The target is a bacterial thioredoxin-like fold domain-containing protein.

Target sequence: MKKVKIQIFSSGSPYCSSCVEILNLAEEIEKKYRNQVELVRLVGDEVMSKLEEYGFTCVPAMRVGERIKFEGLCPSLSTVEEAIKEELDGNKD

Starting minibinder sequence: GPPDSEADYDFDLRILSISADRARFKLRWRRKGAPESERRRGIVEVSLDRGEAVIQPPVPPAIVRAAREKARRLRERYRADARASAAWQ

Predicted starting complex, target first:
């Protein structure tokens, strides 16, 4: 079964509350969707220097599958669930 | 001419990107009964602060009306997400 790949981008700074929130969200996604999602965390200064290469301009950020992007905010779990469903359904179209 | 009704089409909006100031969706549509090869694609971009939706390329009027209404409802949801994220700083 093919898993949806999710990339999470964070500065890792405790002073960026939304960067902390997206890491907490990453844990929730892994618990609920471990059989459907492969999650990768990209955290820290090295990642920050390469954001444009990943297709982003700011953190926190997330990519769901190949095309779905969130940046500059931590999306709700329900929004991420919709994105996961869209990627799973899109693979069947 | 033929009726211009939402019921004559299959269409959807799929998430493409959401940022603090805008949301972008991939629009996919076709006339019902048409083959999959006739499916068309477009982009709907909605400003989260103004609510205006831009649709490219031009599409049938029934799809414009339906896509604008759906984008309006989605905008309301994503503004709420953005406000919740900011409130925790």
């Amino acid at each position: 079964m093919k898993k949806v790949k999710i990339q999470i981008f964070s500065s890792g700074s405790p002073y960026c509350s939304s960067c902390v929130e997206i890491l907490n969200l990453a844990e929730e996604i892994e618990k609920k969707y471990r059989n459907q999602v492969e999650l990768v965390r990209l955290v820290g200064d090295e990642v920050m220097s390469k954001l444009e290469e990943y297709g982003f301009t700011c953190v926190p950020a997330m990519r769901v599958g190949e095309r779905i992007k969130f940046e500059g905010l931590c999306p709700s779990l329900s929004t991420v669930e919709e994105a996961i469903k869209e990627e799973l359904d899109g693979n069947k179209d | 001419g033929p009726p211009d009704s939402e019921a004559d089409y299959d269409f959807d909006l799929r998430i493409l990107s959401i940022s603090a100031d805008r949301a972008r969706f991939k629009l996919r549509w076709r006339r019902k009964g048409a083959p999959e090869s006739e499916r068309r694609r477009g982009i709907v971009e909605v400003s989260l602060d103004r609510g205006e939706a831009v649709i490219q390329p031009p599409v049938p009027p029934a799809i414009v009306r339906a896509a604008r209404e759906k984008a309006r409802r989605l905008r309301e949801r994503y503004r709420a997400d953005a406000r919740a994220s900011a409130a925790w700083q």

All structures and outcomes below are computed, so they are plausible predictions that no measurement has confirmed.

The first variant changes binder tryptophan 29 to phenylalanine and leucine 48 to isoleucine, and comes out far ahead in the prediction, becoming the current lead. Neither position contacts the target steadily, so the effect is probably indirect. The binder shifts, bringing its Ile15 against target Phe70 and its Arg14 into a salt bridge with target Glu86.

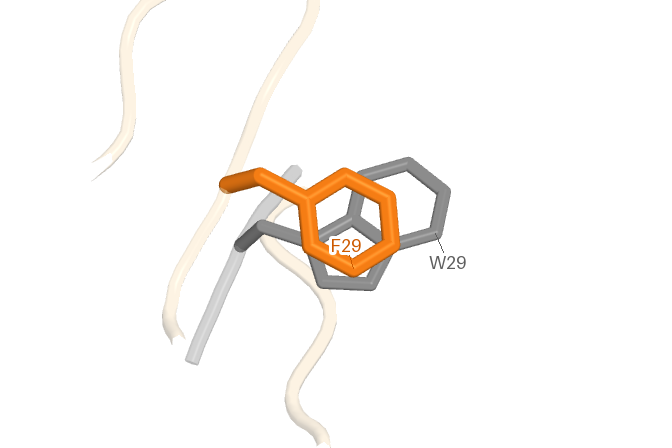
Tryptophan 29 to phenylalanine, old side chain gray and new orange, with no target residue (otherwise blue) close enough to draw. Here and below, any dashes link polar atoms that lie close in one sampled model; the text goes by what most predictions agree on, which may be fewer bonds.

Arginine 14 to lysine with valine 64 to leucine comes out ahead, and both are kept. Binder Lys14 still rests against target Glu86 without the salt bridge, while position 64 makes no steady contact. A new salt bridge from binder Arg83 to target Glu21 may explain the gain.

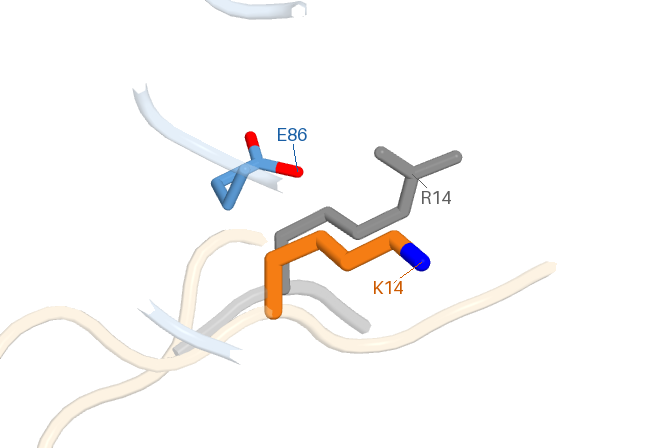
Arginine 14 to lysine, beside target Glu86.

Changing isoleucine 15 to tryptophan, leucine 16 to aspartate and serine 17 to glutamate puts the variant far behind. These first-strand residues previously met target Ile68, Lys69 and Phe70; now the binder cannot be placed reliably. Added bulk and charge may disrupt the strand pairing.

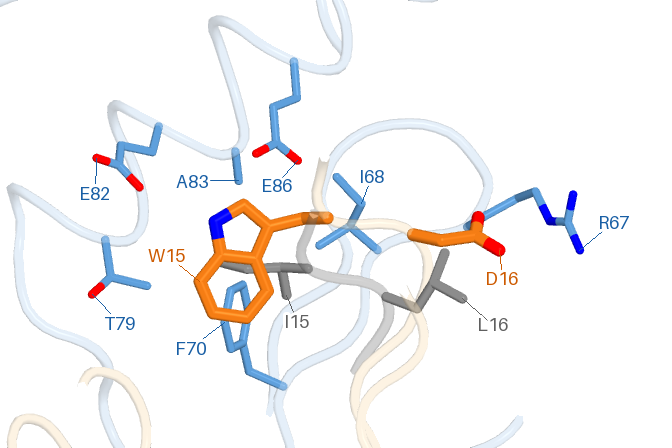
Isoleucine 15 to tryptophan and leucine 16 to aspartate, near target Ile68, Phe70 and Glu86.

Serine 19 to isoleucine, arginine 83 to methionine and serine 85 to glutamine together fall far behind, with no dependable binding arrangement. The serines only grazed the target, whereas binder Arg83 formed salt bridges with target Glu21 and Glu28, making its lost charge the likeliest cause.

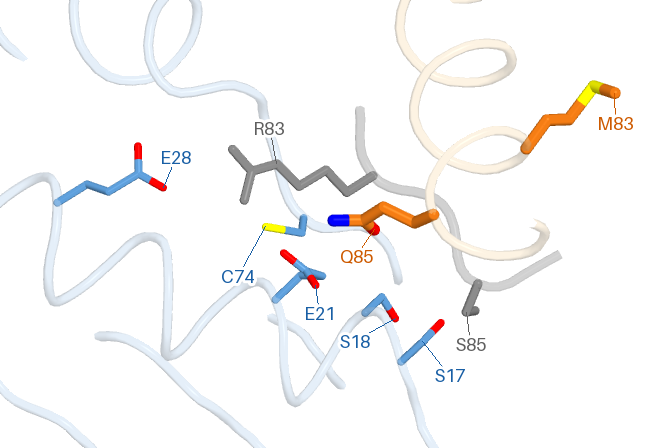
Arginine 83 to methionine and serine 85 to glutamine, overlaid on the earlier pose near target Ser18, Glu21 and Glu28.

A variant combining lysine 14 to arginine, alanine 20 to proline and arginine 75 to phenylalanine moves ahead and becomes the current lead. Where alanine merely brushed target Glu71, proline lies against Gly72 and Leu73, perhaps also stiffening the binder's loop. Binder position 14 keeps its contact, and position 75 has no steady one.

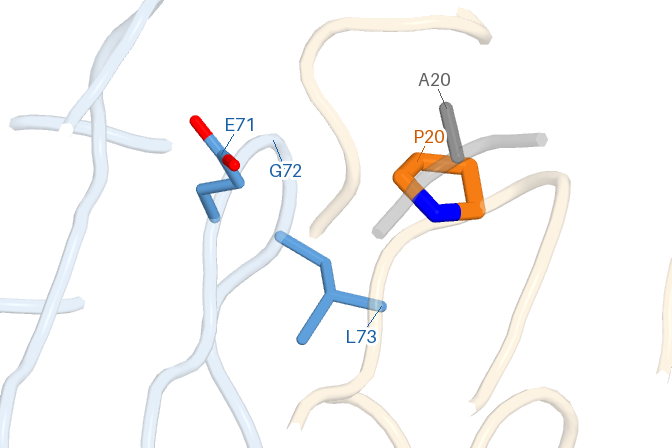
Alanine 20 to proline, beside target Glu71, Gly72 and Leu73.

Glutamate 6 to proline, leucine 64 to valine and glutamate 76 to arginine leave the prediction about level and are not kept. None of these positions engages the target steadily, before or after.

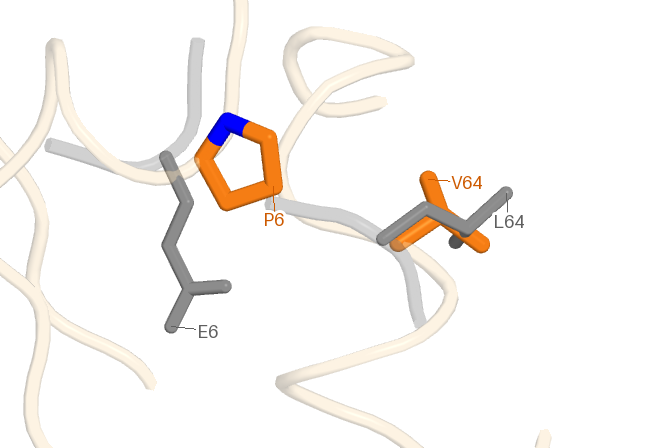
Glutamate 6 to proline and leucine 64 to valine, with no target residue nearby.

With isoleucine 15 to alanine and alanine 84 to glycine, the design comes out behind. Binder Ala15 scarcely reaches target Ile68 and Glu86, which isoleucine covered. Binder Gly84 loosens against target Ser18 and Glu21 and loses a backbone hydrogen bond to Cys74. Either truncation could be responsible.

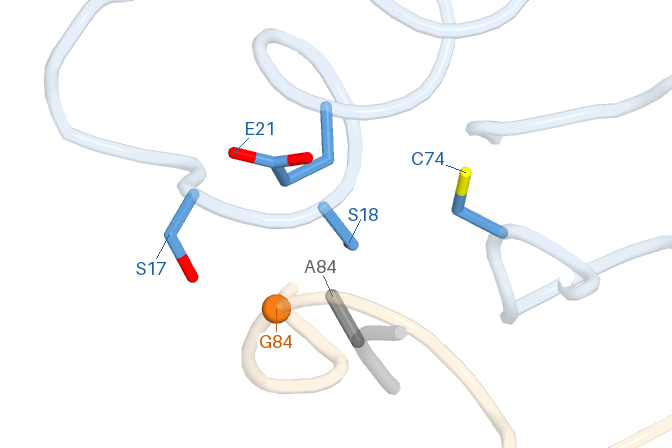
Alanine 84 to glycine, near target Ser18, Glu21 and Cys74.

Isoleucine 15 to methionine, isoleucine 18 to asparagine and arginine 41 to phenylalanine land far behind, leaving the binder's placement uncertain. The original residues touched target Ile68 and Glu86, Phe70, and Asp93, respectively. Polar asparagine plausibly suits the Phe70 ring poorly, though its effect is not isolated.

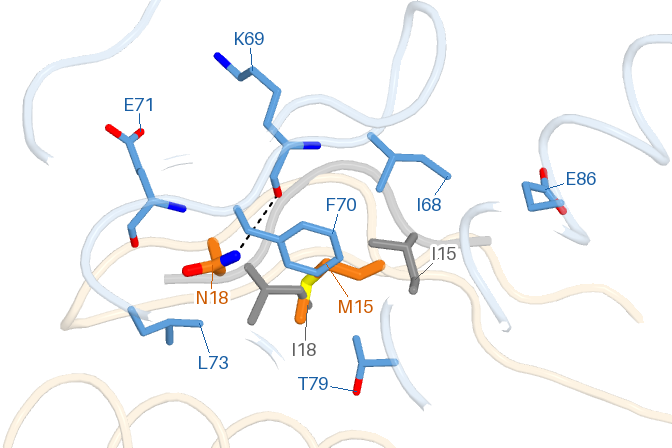
Isoleucine 18 to asparagine and isoleucine 15 to methionine, near target Ile68, Phe70 and Glu86.

The next variant carries isoleucine 18 to glutamate, tyrosine 78 to phenylalanine and serine 85 to aspartate, and finishes far behind. Binder Glu18 retains the backbone pairing but puts a charge against target Phe70 and Leu73, which is probably costly. In the shifted complex, binder Phe78 lacks tyrosine's hydrogen bond to target Glu82, and binder Asp85 bonds to target Ser17 instead of Gly72.

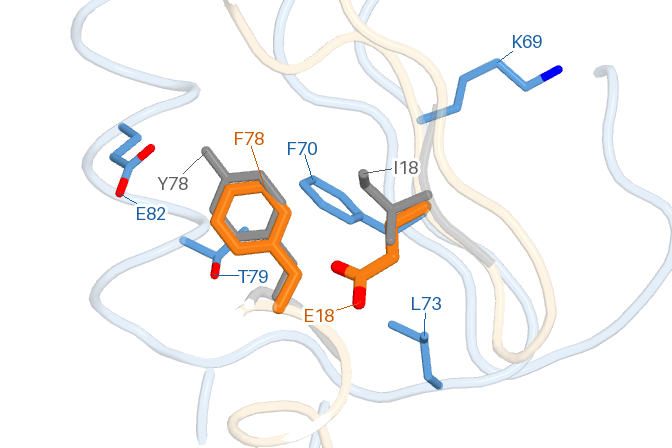
Isoleucine 18 to glutamate and tyrosine 78 to phenylalanine, near target Phe70, Leu73 and Glu82.

Serine 17 to asparagine, isoleucine 18 to tyrosine and serine 19 to arginine come out far behind. Binder Asn17 trades contact with target Lys69 for a hydrogen bond to Glu71, which binder position 19 still touches. Binder Tyr18 reaches target Leu73 as well as Phe70, but its bulk may unsettle the fit, since binder Ile15 loses its backbone hydrogen bond to target Glu86.

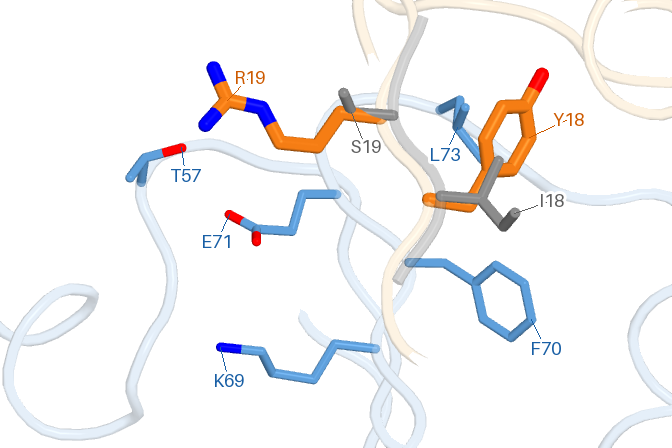
Isoleucine 18 to tyrosine and serine 19 to arginine, near target Phe70, Glu71 and Leu73.

Arginine 14 to glutamine with aspartate 81 to asparagine runs about even with the current lead, which stays. The first position still leans on target Glu86 and the second still skims target Ser76, suggesting that neither charge is essential.

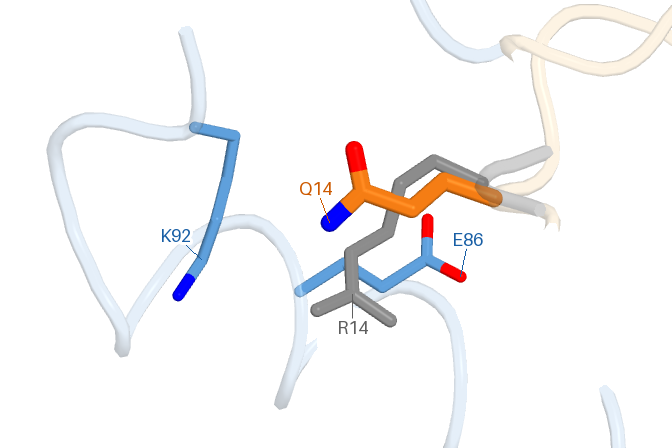
Arginine 14 to glutamine, near target Glu86 and Lys92.

Changing isoleucine 15 to valine, arginine 28 to glutamine and alanine 82 to glutamine sends the design far behind. The shorter valine hardly reaches target Ile68 and loses Glu86, possibly explaining why the binder shifts. Binder position 28 gives up a marginal contact with target Asp93, while position 82 stays against target Leu73.

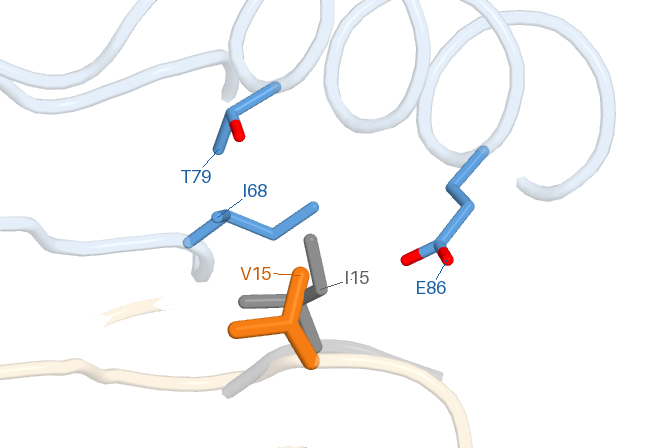
Isoleucine 15 to valine, near target Ile68, Thr79 and Glu86.

Aspartate 81 to isoleucine and glutamine 89 to leucine roughly tie with the current lead and are dropped. Isoleucine sits more fully against target Ser76, while leucine loses a faint contact with target Ser17. Losing the salt bridge from binder Arg77 to target Glu82 may offset any gain.

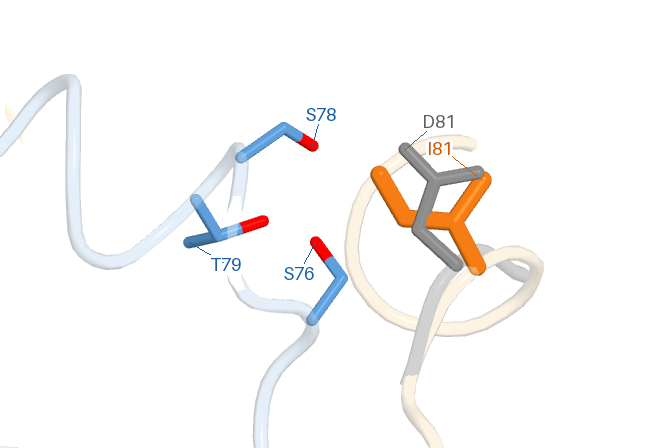
Aspartate 81 to isoleucine, near target Ser76, Ser78 and Thr79.

After glutamine 56 to glutamate, proline 57 to glycine and leucine 64 to valine, the prediction is essentially unchanged, and the current lead stands. None makes a steady target contact. Target Glu86 exchanges its hydrogen bond with binder Ile15 for salt bridges with binder Arg14 and Lys26, apparently an even trade.

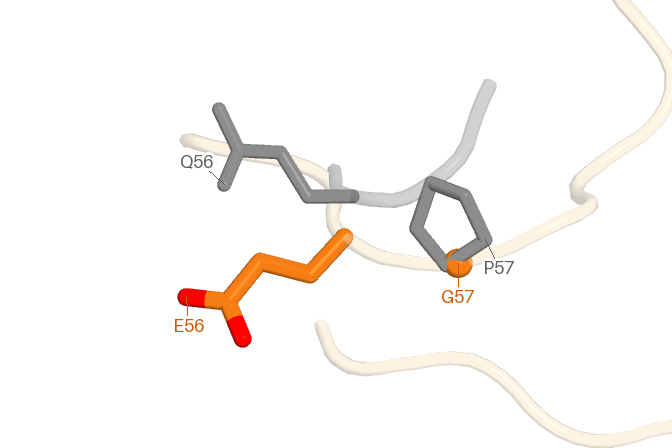
Glutamine 56 to glutamate and proline 57 to glycine, with no target residue nearby.

Isoleucine 18 to glutamate paired with proline 20 to tyrosine drops far behind, yielding no trustworthy complex. Charge again replaces the hydrophobic partner of target Phe70, and proline's fit against target Gly72 and Leu73 is removed; both may contribute.

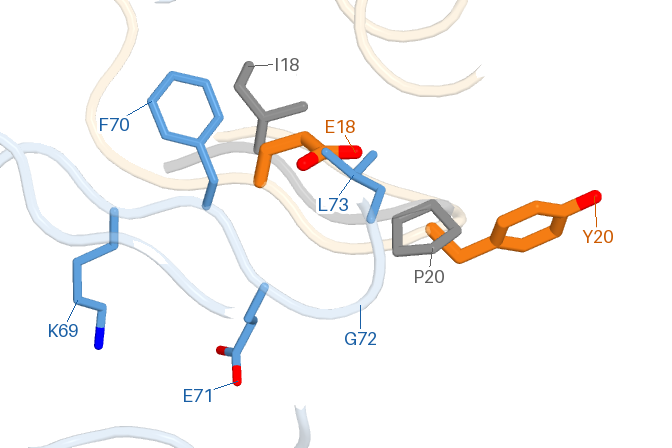
Isoleucine 18 to glutamate and proline 20 to tyrosine, overlaid on the earlier pose near target Phe70, Gly72 and Leu73.

Isoleucine 18 to valine, tyrosine 78 to phenylalanine and serine 85 to phenylalanine come out ahead and are carried forward. Valine preserves the backbone pairing and the contact with target Phe70. Binder Phe78 keeps target Thr79 but releases Glu82, while binder Phe85 swaps a hydrogen bond to target Gly72 for packing against Leu73. Binder Ile15 also gains target Ala83, so extra hydrophobic contact may underlie the improvement.

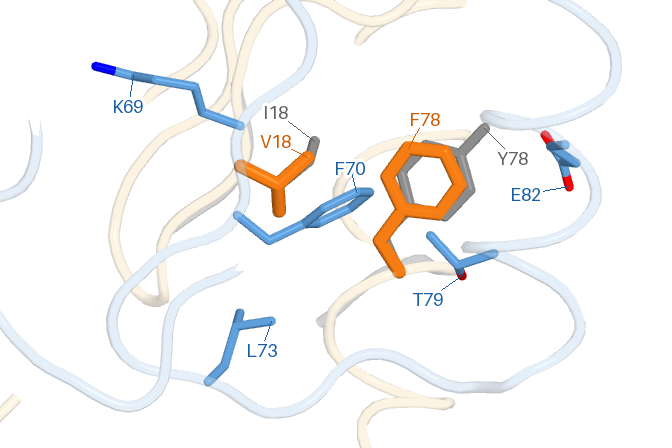
Isoleucine 18 to valine and tyrosine 78 to phenylalanine, near target Phe70, Thr79 and Glu82.

With phenylalanine 78 to glutamine, alanine 84 to methionine and alanine 86 to isoleucine, the variant falls behind. Glutamine still meets target Thr79, but binder positions 84 and 86 lose their backbone hydrogen bonds to target Cys74 and Gly72. Larger side chains probably keep this loop from lying close.

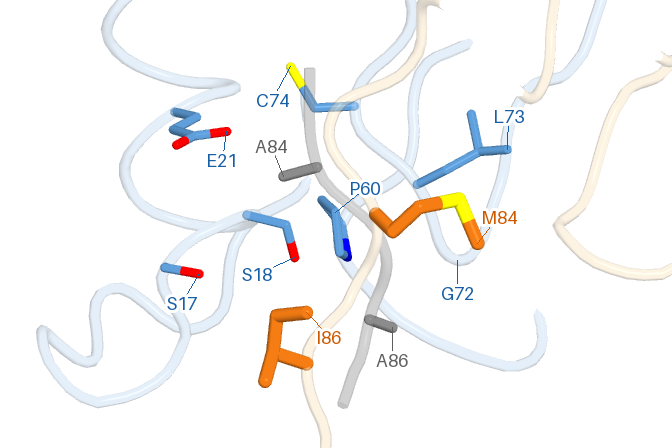
Alanine 84 to methionine and alanine 86 to isoleucine, near target Ser18, Gly72 and Cys74.

Alanine 7 to aspartate, arginine 14 to lysine and valine 18 to alanine come out behind. The substituted positions keep the same partners, position 7 having none, yet binder Ile15 loses target Ile68, Ala83 and its hydrogen bond to Glu86. Binder Phe78 now meets target Phe70 and Leu73, perhaps filling space that alanine leaves.

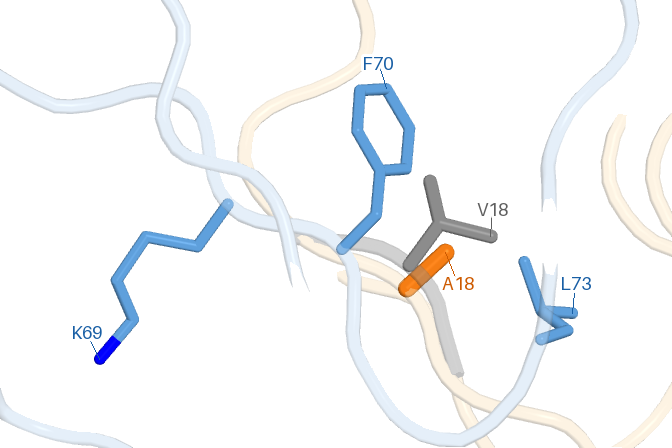
Valine 18 to alanine, near target Lys69, Phe70 and Leu73.

The best design overall is the variant that introduces binder Val18, Phe78 and Phe85, retaining Pro20, Phe29, Ile48, Leu64 and Phe75 from earlier substitutions. It comes out far ahead of the start, with a confidently predicted interface.

Final sequence: GPPDSEADYDFDLRILSVSPDRARFKLRFRRKGAPESERRRGIVEVSIDRGEAVIQPPVPPAILRAAREKARRLFERFRADARAFAAWQ

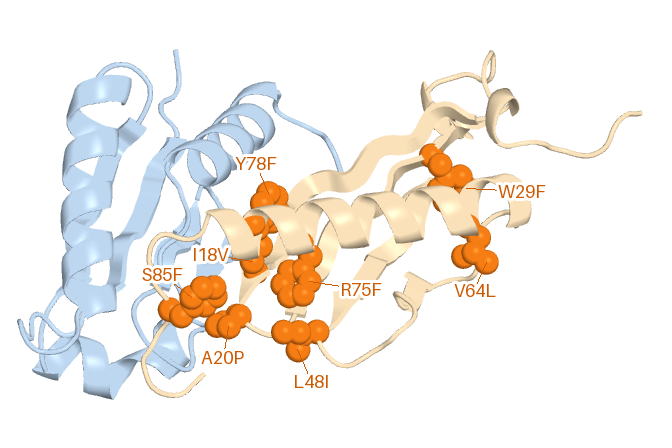
The final complex, with the target pale blue, the binder pale orange and side chains that differ from the start as orange spheres.

The predictions favor a binder strand whose positions 16 and 18 pair with the backbone of target Lys69 and Glu71. Side-chain preferences are inferred, because the substitutions come in groups. Binder position 15 does best with isoleucine against target Ile68, Ala83 and Glu86, and position 18 with valine or isoleucine against target Phe70. Binder Pro20 and Phe85 offer nonpolar surfaces to target Leu73, and an aromatic residue at binder position 78 suits target Thr79.

In the binder's terminal loop, the predictions favor Arg83 facing target Glu21 and Glu28, and alanines at 84 and 86 that let the backbone bond to target Cys74 and Gly72. They disfavor replacing binder Ile15, putting a polar, charged, bulky or very small residue at 18, removing the charge at 83, and introducing glycine at 84 or bulk at 84 and 86.